The target is a DUF2141 domain-containing protein from Cyanophyceae: MGLRLRTLLLATFTTLAFACDAKAQFNGNLIVDVNGLKDRNGLLCIKIFNGSQGFPNSNDRALKRDCVKITEEPMRFVYKGLTAGNYAVAVFHDSNGDRTLNRNSAGMPTEGYGFSRNPVVKTSAPKYGEAVFLLAGANTRTVIQMKYGN

The starting binder is an antibody Fv: VH: QVQLQQSGPRLVRPSQTLSLTCAISGDSIKSKGVIWSWIRQSPSRGLEWLGRTVYLKQWYNDYAVSVKSRITVNPDTSRNQFTLQLNSVTPEDTALYYCARQSARKDGSATDPFDYWGQGTLVTVSS VL: QSALTQPASVSGSPGQSITISCTGTSSDIGDDIGVNWYQQHPDKAPKVLLYEDSKRPSGVSSRFSGSKSGNTASLTISGLQAEDQADYHCSSVADVEDWVFGGGTKLTVL

Predicted starting complex, target first:
Amino acid sequence: MGLRLRTLLLATFTTLAFACDAKAQFNGNLIVDVNGLKDRNGLLCIKIFNGSQGFPNSNDRALKRDCVKITEEPMRFVYKGLTAGNYAVAVFHDSNGDRTLNRNSAGMPTEGYGFSRNPVVKTSAPKYGEAVFLLAGANTRTVIQMKYGN
Amino acid sequence: QVQLQQSGPRLVRPSQTLSLTCAISGDSIKSKGVIWSWIRQSPSRGLEWLGRTVYLKQWYNDYAVSVKSRITVNPDTSRNQFTLQLNSVTPEDTALYYCARQSARKDGSATDPFDYWGQGTLVTVSS
Amino acid sequence: QSALTQPASVSGSPGQSITISCTGTSSDIGDDIGVNWYQQHPDKAPKVLLYEDSKRPSGVSSRFSGSKSGNTASLTISGLQAEDQADYHCSSVADVEDWVFGGGTKLTVL
């Protein structure tokens, strides 16, 4: 392994360079299973974040986002080739198909929702740190249990 | 050649802390794309993953839900080793304990088998 | 929820082929989840036999092959030899904080 870096690390002590490229990244697959959907009406929408900015609502800050018809239980999303690192996942059941998570005046979701690591949601959306998990292997699976507010 | 050498006591009394060490040779505990795990094996429960430590610009740990409240896995970079601590043990924790390495493919897309294992340490929890 | 089921034991005579099954839910074994297989001789640590359902690491005999159909992964050993007598374990990923192993299969070579 070590000699691939010989050309890039021309320092007088090129000896350090060679275990791995400092920029080398490992990629893995993320499998998201969503359980506990109330019914199959509307869409199941998912957002994948690789940082705390905008979590859980921002479309612009989400690394991946999709909305799909609900065809099975559990519903599964597969994202291949993600760079190893920290991630958080938010899902919501868009029962009326408007592609938004509807909320009451207290900010609580009025439709189904779920987050990686299944944090307890009290009066507001969880923070990124409550949902974050590490993608560090070839396959990382997270199981999200949907919650429906009243 | 990667080798994992385990050490630690083989008899632990109930309510005490089980503590094991896994020393690594032929690889670095900070190697990118490598995950260091503890796994145990018992006749009644089979093979059971307990937890891991991994370095990705900082140290991360993950633990199995069944032991999460009692387990700590600590890397020791200066000695190139990692430890298992399991608090408040009961006879149900009697098992053969292994440390193991998982290595992702260098190109990123692969299954993460446990490709190197320590020799195993049979720990008996008994009064 | 996720449990991998293996037969407790299988047996075969030298030269025969045998198959060990590993069955789970579609969430545990389906098309997107790779299954790994380990061989464990008595008093030894497990050793990787197959990964990603059917891939062999260097040094593993081509007599070991793997397949997956539906929710069942299969390990096939052709041309049984006495040294194949061992325990065999399948595994897959269950959750970010949990890896799952099958209960193991003891292979007896008659």
């Amino acid at each position: 392994m070590g000699l691939r870096l010989r050309t890039l690390l021309l320092a007088t002590f090129t000896t350090l360079a060679f275990a791995c490229d400092a920029k080398a990244q490992f990629n893995g697959n993320l499998i998201v299973d969503v359980n506990g959907l109330k019914d199959r009406n509307g869409l199941l929408c998912i957002k994948i974040f690789n940082g705390s900015q905008g979590f859980p609502n921002s479309n612009d800050r989400a690394l991946k986002r999709d909305c799909v018809k609900i065809t099975e239980e559990p519903m599964r999303f597969v994202y291949k080739g993600l760079t190893a690192g920290n991630y958080a996942v938010a899902v919501f059941h868009d029962s009326n198909g408007d592609r938004t998570l509807n909320r009451n005046s207290a900010g609580m979701p009025t439709e189904g929702y779920g987050f990686s690591r299944n944090p307890v949601v009290k009066t507001s959306a969880p923070k990124y740190g409550e949902a974050v998990f590490l993608l560090a292997g070839a396959n990382t699976r997270t199981v999200i249990q949907m919650k429906y507010g009243n | 050649q990667v080798q994992l050498q385990q050490s630690g006591p083989r008899l632990v009394r109930p309510s005490q802390t089980l503590s094991l060490t896994c020393a690594i040779s032929g690889d670095s505990i900070k190697s990118k794309g490598v995950i260091w795990s503890w796994i145990r094996q018992s006749p009644s429960r089979g093979l059971e993953w307990l937890g891991r430590t991994v370095y990705l610009k900082q140290w991360y740990n993950d633990y199995a839900v069944s032991v999460k409240s009692r387990i700590t896995v600590n890397p020791d970079t200066s000695r190139n080793q990692f430890t298992l601590q399991l608090n408040s043990v009961t006879p149900e924790d009697t098992a053969l304990y292994y440390c193991a390495r998982q290595s992702a493919r260098k190109d990123g897309s692969a299954t993460d088998p446990f490709d190197y294992w320590g020799q195993g340490t049979l720990v008996t929890v008994s009064s | 929820q996720s449990a991998l089921t293996q037969p407790a034991s299988v047996s075969g005579s030298p030269g025969q082929s045998i198959t060990i099954s590993c069955t789970g839910t579609s969430s545990d074994i389906g098309d997107d989840i790779g299954v790994n297989w380990y061989q464990q001789h008595p008093d030894k640590a497990p050793k990787v036999l197959l990964y990603e359902d059917s891939k062999r690491p260097s040094g593993v005999s081509s007599r070991f092959s793997g397949s997956k159909s539906g929710n069942t992964a299969s390990l096939t050993i052709s041309g049984l030899q006495a040294e194949d007598q061992a325990d065999y374990h399948c595994s897959s990923v269950a959750d970010v904080e949990d890896w799952v192993f099958g209960g193991g299969t003891k292979l007896t070579v008659l």

The site consists of target strands and neighbouring loops. The heavy chain meets target Phe26, Asn86, Leu134, Ala136 and Ala138, while the light chain reaches target Ile31, Val78, Phe133 and the positively charged Arg76, Arg117 and Arg141. Numbering runs sequentially along each chain.

All structures and binding effects here are computed, not measured. Each round makes one or more swaps in the baseline, the best design so far.

Problem: Heavy-chain Gly108 in CDR-H3 has no steady target contact, and light-chain Asp32 in CDR-L1 rests against target Val78. What is Gly108Pro/Asp32Tyr likely to do to binding?

Solution: Likely diminish it, so the starting design stays. The variant cannot be placed confidently on the target. Proline may restrict the loop or tyrosine may crowd the interface, but the two effects cannot be separated.

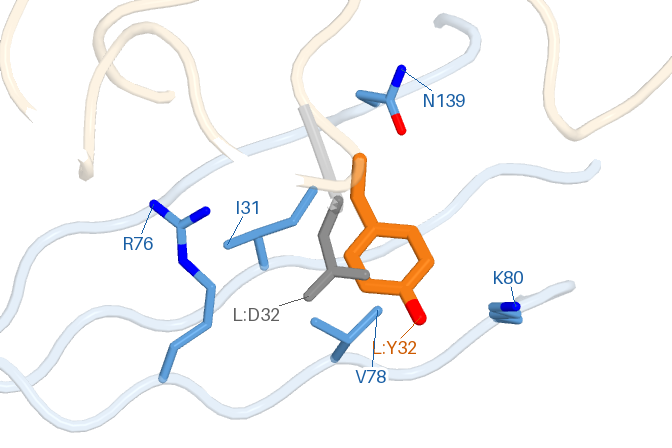
Light-chain Asp32Tyr, with the old side chain gray, the new one orange, and target residues including Ile31, Arg76 and Val78 blue. These views use one predicted model apiece and draw its polar contacts as dashes; a bond that most other predictions lack is treated as absent in the text.

Problem: Heavy-chain Asp112 in CDR-H3 touches target Ala138 and hydrogen-bonds to its backbone. Does Asp112Phe weaken or strengthen the predicted grip?

Solution: It weakens it, and the swap is dropped. No reliable pose emerges. A phenyl ring cannot accept the backbone hydrogen bond, which may explain the loss.

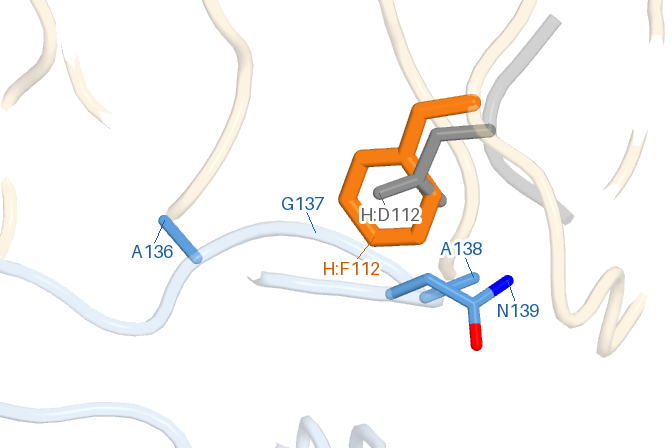
Heavy-chain Asp112Phe beside target Ala136, Gly137, Ala138 and Asn139.

Problem: Heavy-chain Leu56 in CDR-H2 lies against target Leu134. Does Leu56Tyr represent an improvement in predicted binding?

Solution: No, a regression, so leucine stays. The tyrosine's contacts are uncertain, though its larger ring may fit poorly where two leucines meet.

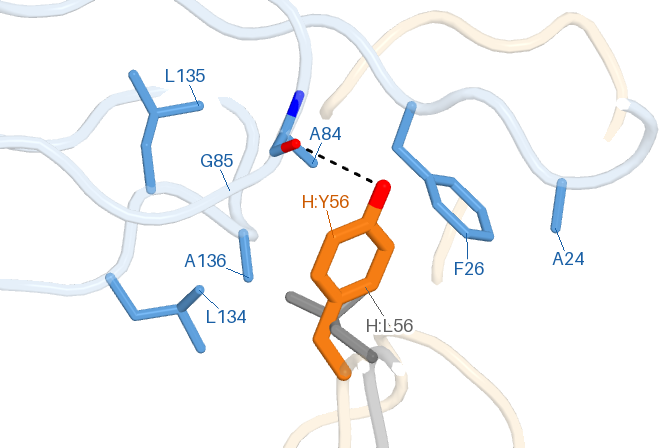
Heavy-chain Leu56Tyr near target Phe26, Ala84, Leu134 and Ala136.

Problem: Heavy-chain Tyr60 in CDR-H2 contacts target Asn86 and Leu134, hydrogen-bonding to the former. What is Tyr60Val likely to do to binding?

Solution: Likely diminish it, and the baseline stands. There is no trustworthy pose, but valine probably lacks the reach for these partners, and its side chain cannot hydrogen-bond.

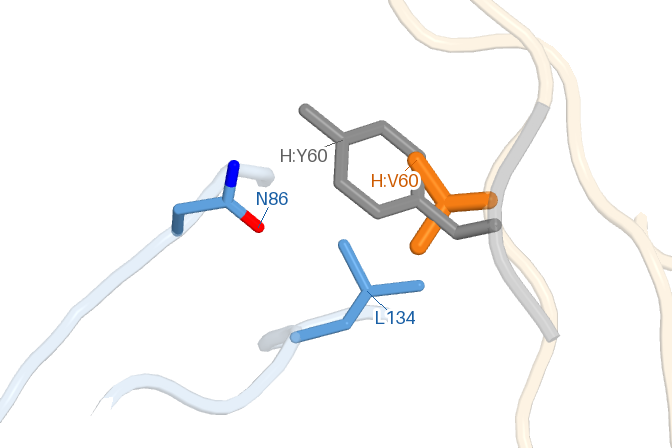
Heavy-chain Tyr60Val with target Asn86 and Leu134.

Problem: Heavy-chain Ala104 in CDR-H3 grazes target Phe26, and the backbone of light-chain Ser27 in CDR-L1 hydrogen-bonds to target Arg76. Does Ala104Thr/Ser27Thr weaken or strengthen the modelled grip?

Solution: Neither; it is essentially unchanged, and the swaps are not kept. Heavy-chain Thr104 settles against target Phe26. Light-chain Thr27 keeps the backbone bond, touches target Asp33 and Pro74, and hydrogen-bonds to target Arg141. Why these additions bring no gain is unclear.

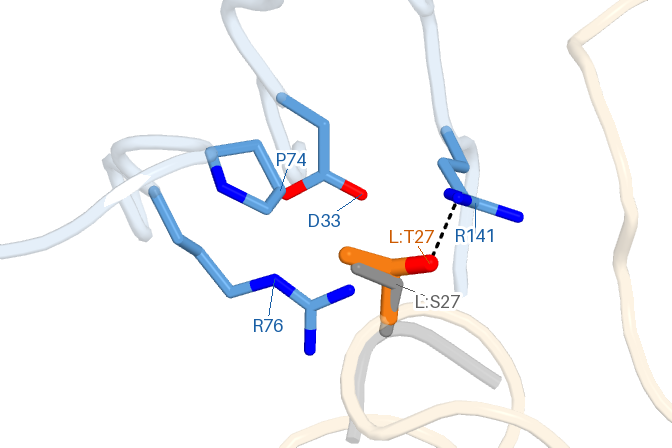
Light-chain Ser27Thr with target Asp33, Pro74, Arg76 and Arg141.

Problem: In CDR-L3, light-chain Val93 leans on target Arg141, and the backbone of light-chain Ala94 hydrogen-bonds to that residue. Does Val93Glu/Ala94Asp improve computed binding?

Solution: No, it regresses, and both swaps are discarded. The pose is uncertain. Acids might seem suited to an arginine, but adding more to this already acidic loop may disturb its shape.

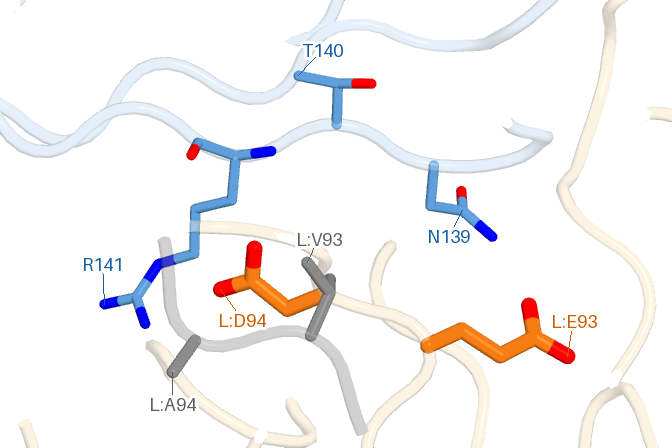
Light-chain Val93Glu/Ala94Asp laid onto the earlier pose, with target Asn139, Thr140 and Arg141.

Problem: In CDR-L3, light-chain Asp95 skims target Arg141, Thr142 and Val143. Light-chain Val96 contacts target Phe133, Thr140 and Thr142 and shares a backbone hydrogen bond with Arg141. What is Asp95Gly/Val96Asp likely to do to binding?

Solution: Likely enhance it, and the pair enters the baseline. Light-chain Gly95 only brushes target Arg141, while light-chain Asp96 touches target Val143 and hydrogen-bonds to its backbone. Heavy-chain Arg52 gains a hydrogen bond to the target Ala136 backbone, and heavy-chain Asp62 and Ala110 reach target Leu134 and Phe26, respectively. Heavy-chain Leu56 leaves target Leu134. Glycine's flexibility and the new polar anchor may together let the binder reseat, though neither swap can be credited alone.

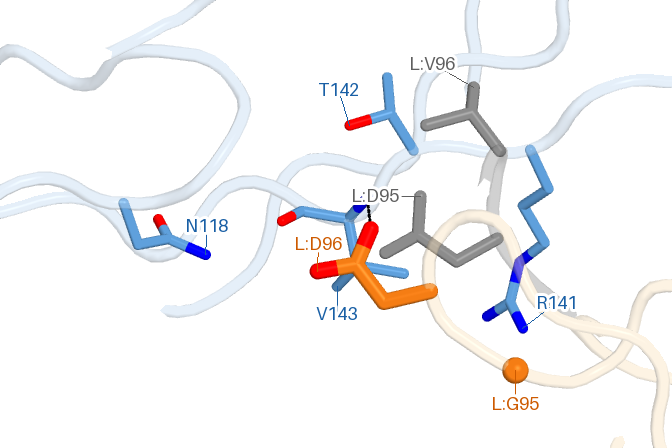
Light-chain Asp95Gly/Val96Asp near target Arg141, Thr142 and Val143, with the old binder laid onto the new pose.

Problem: Heavy-chain Tyr60 now touches target Asn86 and Leu134 without a hydrogen bond. Does Tyr60Gln weaken or strengthen the predicted grip?

Solution: Neither, so the baseline keeps tyrosine. Glutamine hydrogen-bonds to target Asn86 and still meets Leu134. However, hydrogen bonds vanish from heavy-chain Asp112 to target Asn139 and from light-chain Asp96 to the target Val143 backbone, perhaps cancelling the gain.

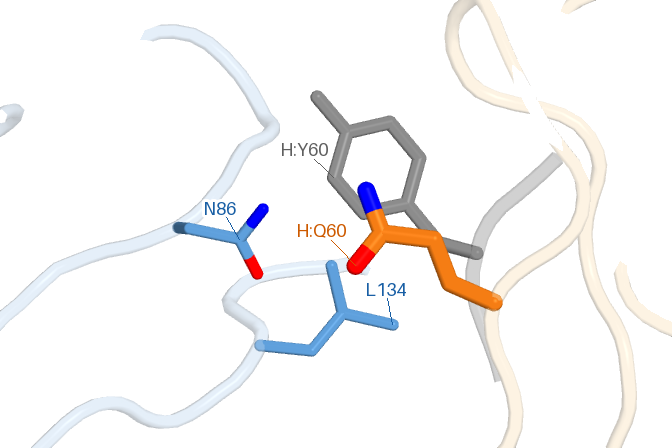
Heavy-chain Tyr60Gln with target Asn86 and Leu134.

Problem: Heavy-chain Asp112 sits against target Ala138, hydrogen-bonding to its backbone and to target Asn139. Is Asp112Tyr an improvement in expected binding?

Solution: No, a large regression, and aspartate stays. No dependable pose is found. Since phenylalanine also loses, this position probably suits a small polar group better than a ring.

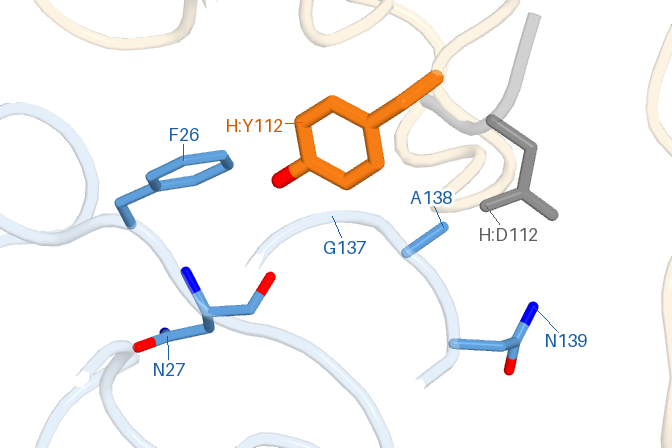
Heavy-chain Asp112Tyr laid onto the earlier pose, near target Gly137, Ala138 and Asn139.

Problem: Heavy-chain Asp107 in CDR-H3 makes no lasting target contact, and light-chain Val93 now rests on target Asn139. What is Asp107Phe/Val93Tyr likely to do to binding?

Solution: Likely diminish it greatly, so neither swap is kept. The binder's placement is unresolved. Tyrosine may crowd target Asn139, but the phenylalanine could also be responsible.

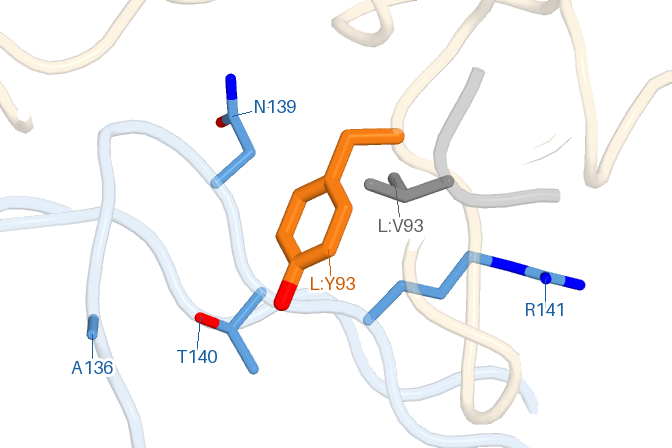
Light-chain Val93Tyr with target Ala136, Asn139, Thr140 and Arg141.

Problem: Light-chain Val93 still contacts target Asn139. Does Val93His alone weaken or strengthen the computed grip?

Solution: It weakens it, and valine remains. Histidine's contacts cannot be assigned reliably. A compact nonpolar side chain seems preferred, consistent with the paired swaps that put glutamate or tyrosine here.

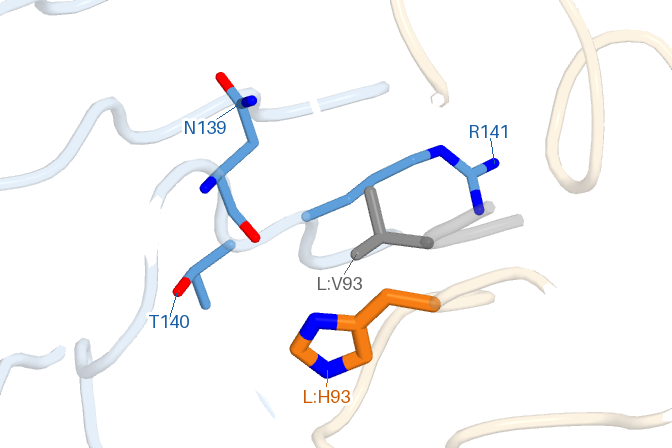
Light-chain Val93His with target Asn139, Thr140 and Arg141.

Problem: Light-chain Gly95 brushes target Arg141, and light-chain Asp96 touches target Val143 and hydrogen-bonds to its backbone. Does Gly95Asp/Asp96Gly improve predicted binding?

Solution: No, it is a regression with no convincing pose, and the baseline holds. The loop's net charge is unchanged, suggesting that what matters is where the acid and the flexible glycine sit.

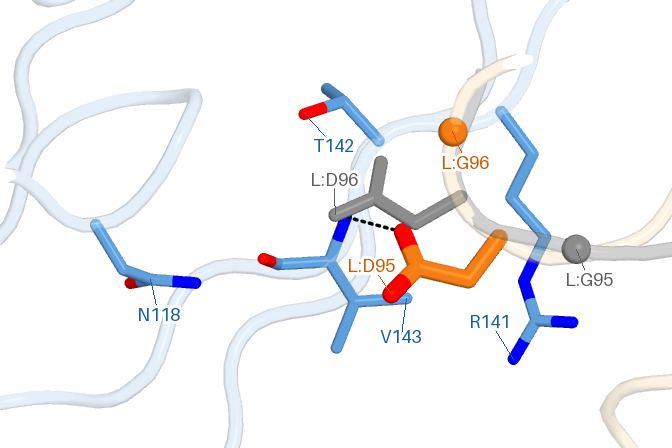
Light-chain Gly95Asp/Asp96Gly with target Asn118, Arg141, Thr142 and Val143.

Problem: Heavy-chain Ala110 in CDR-H3 touches target Phe26, Gly137 and Ala138. What is Ala110Phe likely to do to binding?

Solution: Likely enhance it, and the swap is carried forward. Phenylalanine keeps those contacts, adds target Asn27, Ala84 and Ala136, and forms a backbone-to-backbone hydrogen bond with Asn27. Heavy-chain Lys32 gains contact with target Phe26, although light-chain Asp96 loses its bond to target Val143. The ring probably fills a largely nonpolar space between the target's loops.

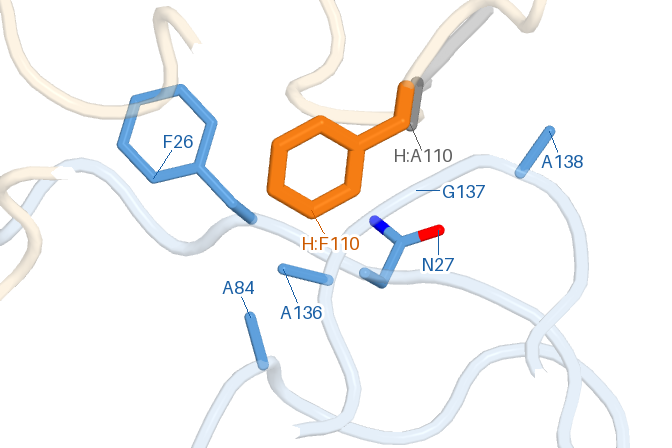
Heavy-chain Ala110Phe among target Phe26, Asn27, Ala84 and Ala136 to Ala138.

Problem: Heavy-chain Phe110 spans target Phe26, Asn27, Ala84 and Ala136 to Ala138. Does Phe110His weaken or strengthen the modelled grip?

Solution: It weakens it sharply, so phenylalanine stays. Histidine retains only target Phe26, Asn27 and Gly137, and the backbone bonds from heavy-chain positions 108 and 110 to target Asn27 disappear. A smaller, more polar ring seems a poor match for this space.

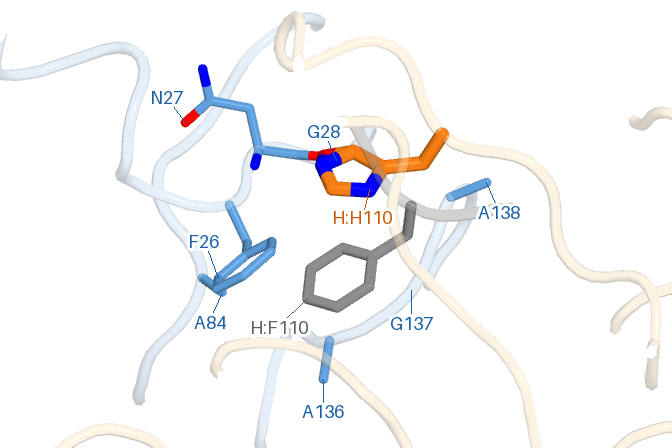
Heavy-chain Phe110His near target Phe26, Asn27, Ala84 and Gly137.

Problem: Light-chain Asp32 now forms a salt bridge with target Arg76 and touches Val78. Does Asp32Glu represent an improvement?

Solution: No; predicted binding is neither better nor worse, and aspartate is retained. Glutamate makes the same contacts, suggesting that either acid reaches the flexible arginine.

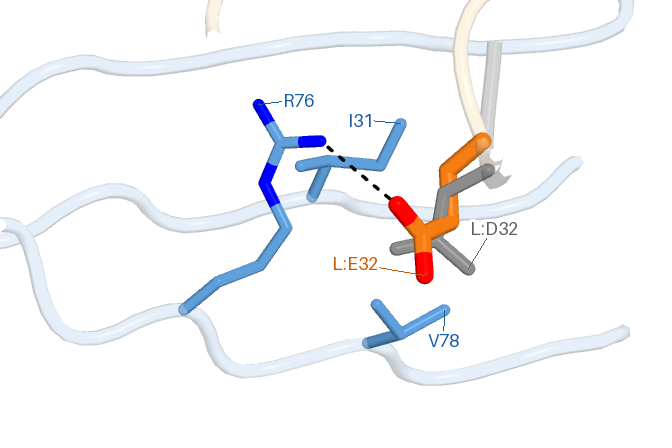
Light-chain Asp32Glu with target Ile31, Arg76 and Val78.

Problem: Heavy-chain Tyr60 lies against target Asn86 and Leu134, in a baseline that now carries heavy-chain Phe110. What is Tyr60Gln likely to do to binding here?

Solution: Likely enhance it, and glutamine joins the baseline. It again hydrogen-bonds to target Asn86 and touches Leu134, this time with no losses elsewhere. That may explain why a previously neutral swap helps in this background.

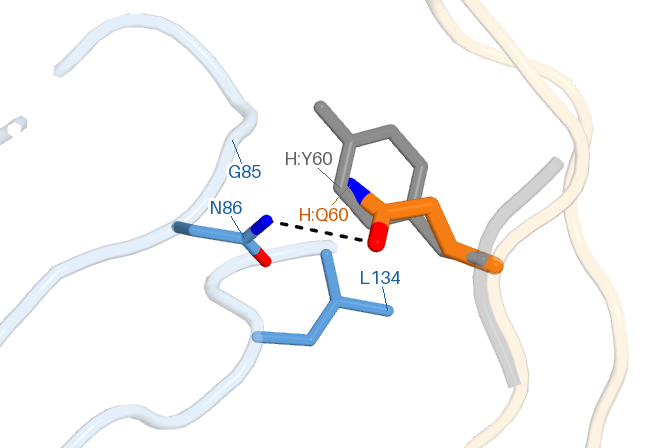
Heavy-chain Tyr60Gln with target Gly85, Asn86 and Leu134.

Problem: Heavy-chain Phe110 nestles among target Phe26, Asn27, Ala84 and Ala136 to Ala138. Light-chain Glu97 in CDR-L3 touches target Phe133 and shares a backbone hydrogen bond with Arg141. Does Phe110Ala/Glu97Asp weaken or strengthen the predicted grip?

Solution: It weakens it greatly, and both swaps are rejected. Heavy-chain Ala110 makes only a backbone hydrogen bond to target Asn139, and light-chain Asp97 merely grazes target Arg117. Heavy-chain Lys32 and Arg52 lose target Phe26 and Ala136, respectively. Removing the ring is a plausible cause, though the shorter acid may contribute.

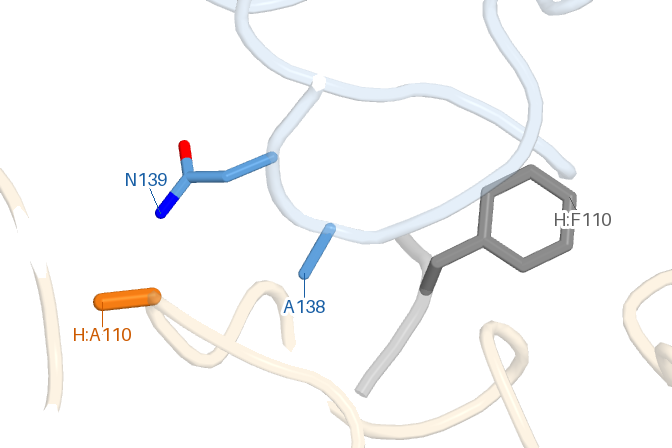
Heavy-chain Phe110Ala near target Ala138 and Asn139, with the old binder laid onto the new pose.

The best design combines heavy-chain Tyr60Gln/Ala110Phe with light-chain Asp95Gly/Val96Asp. Its interface is modelled confidently, and it is predicted to bind far better than the starting design.

Its sequence is: VH: QVQLQQSGPRLVRPSQTLSLTCAISGDSIKSKGVIWSWIRQSPSRGLEWLGRTVYLKQWQNDYAVSVKSRITVNPDTSRNQFTLQLNSVTPEDTALYYCARQSARKDGSFTDPFDYWGQGTLVTVSS VL: QSALTQPASVSGSPGQSITISCTGTSSDIGDDIGVNWYQQHPDKAPKVLLYEDSKRPSGVSSRFSGSKSGNTASLTISGLQAEDQADYHCSSVAGDEDWVFGGGTKLTVL

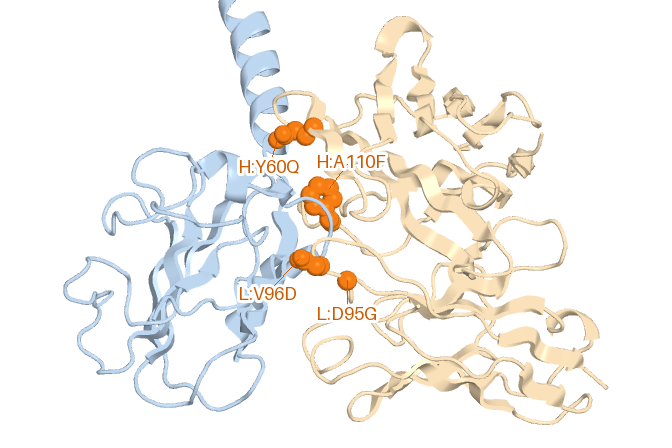
The final complex, with the target pale blue, the binder pale orange, and side chains that differ from the start as orange spheres.

For this target, the predictions favor phenylalanine at heavy-chain 110, lodged among target Phe26, Ala84 and Ala136 to Ala138, with nearby backbone bonds to target Asn27. At heavy-chain 60, they favor a side chain that reaches target Leu134 and hydrogen-bonds to Asn86, with glutamine ahead once that phenylalanine is present. Heavy-chain Arg52 supplies hydrogen bonds to the target backbone at Leu134 and Ala136.

On the light chain, they favor compact Val93, the Gly95 and Asp96 pair in that order, and either acid at position 32 facing target Arg76. Light-chain Asp28 forms a salt bridge with target Arg141, and light-chain Glu97 pairs with that arginine's backbone.

The predictions disfavor histidine at heavy-chain 110, valine at heavy-chain 60, and rings at heavy-chain 56 and 112 or light-chain 93. Adding acids together at light-chain 93 and 94 also fares poorly, despite the target's nearby positive charge.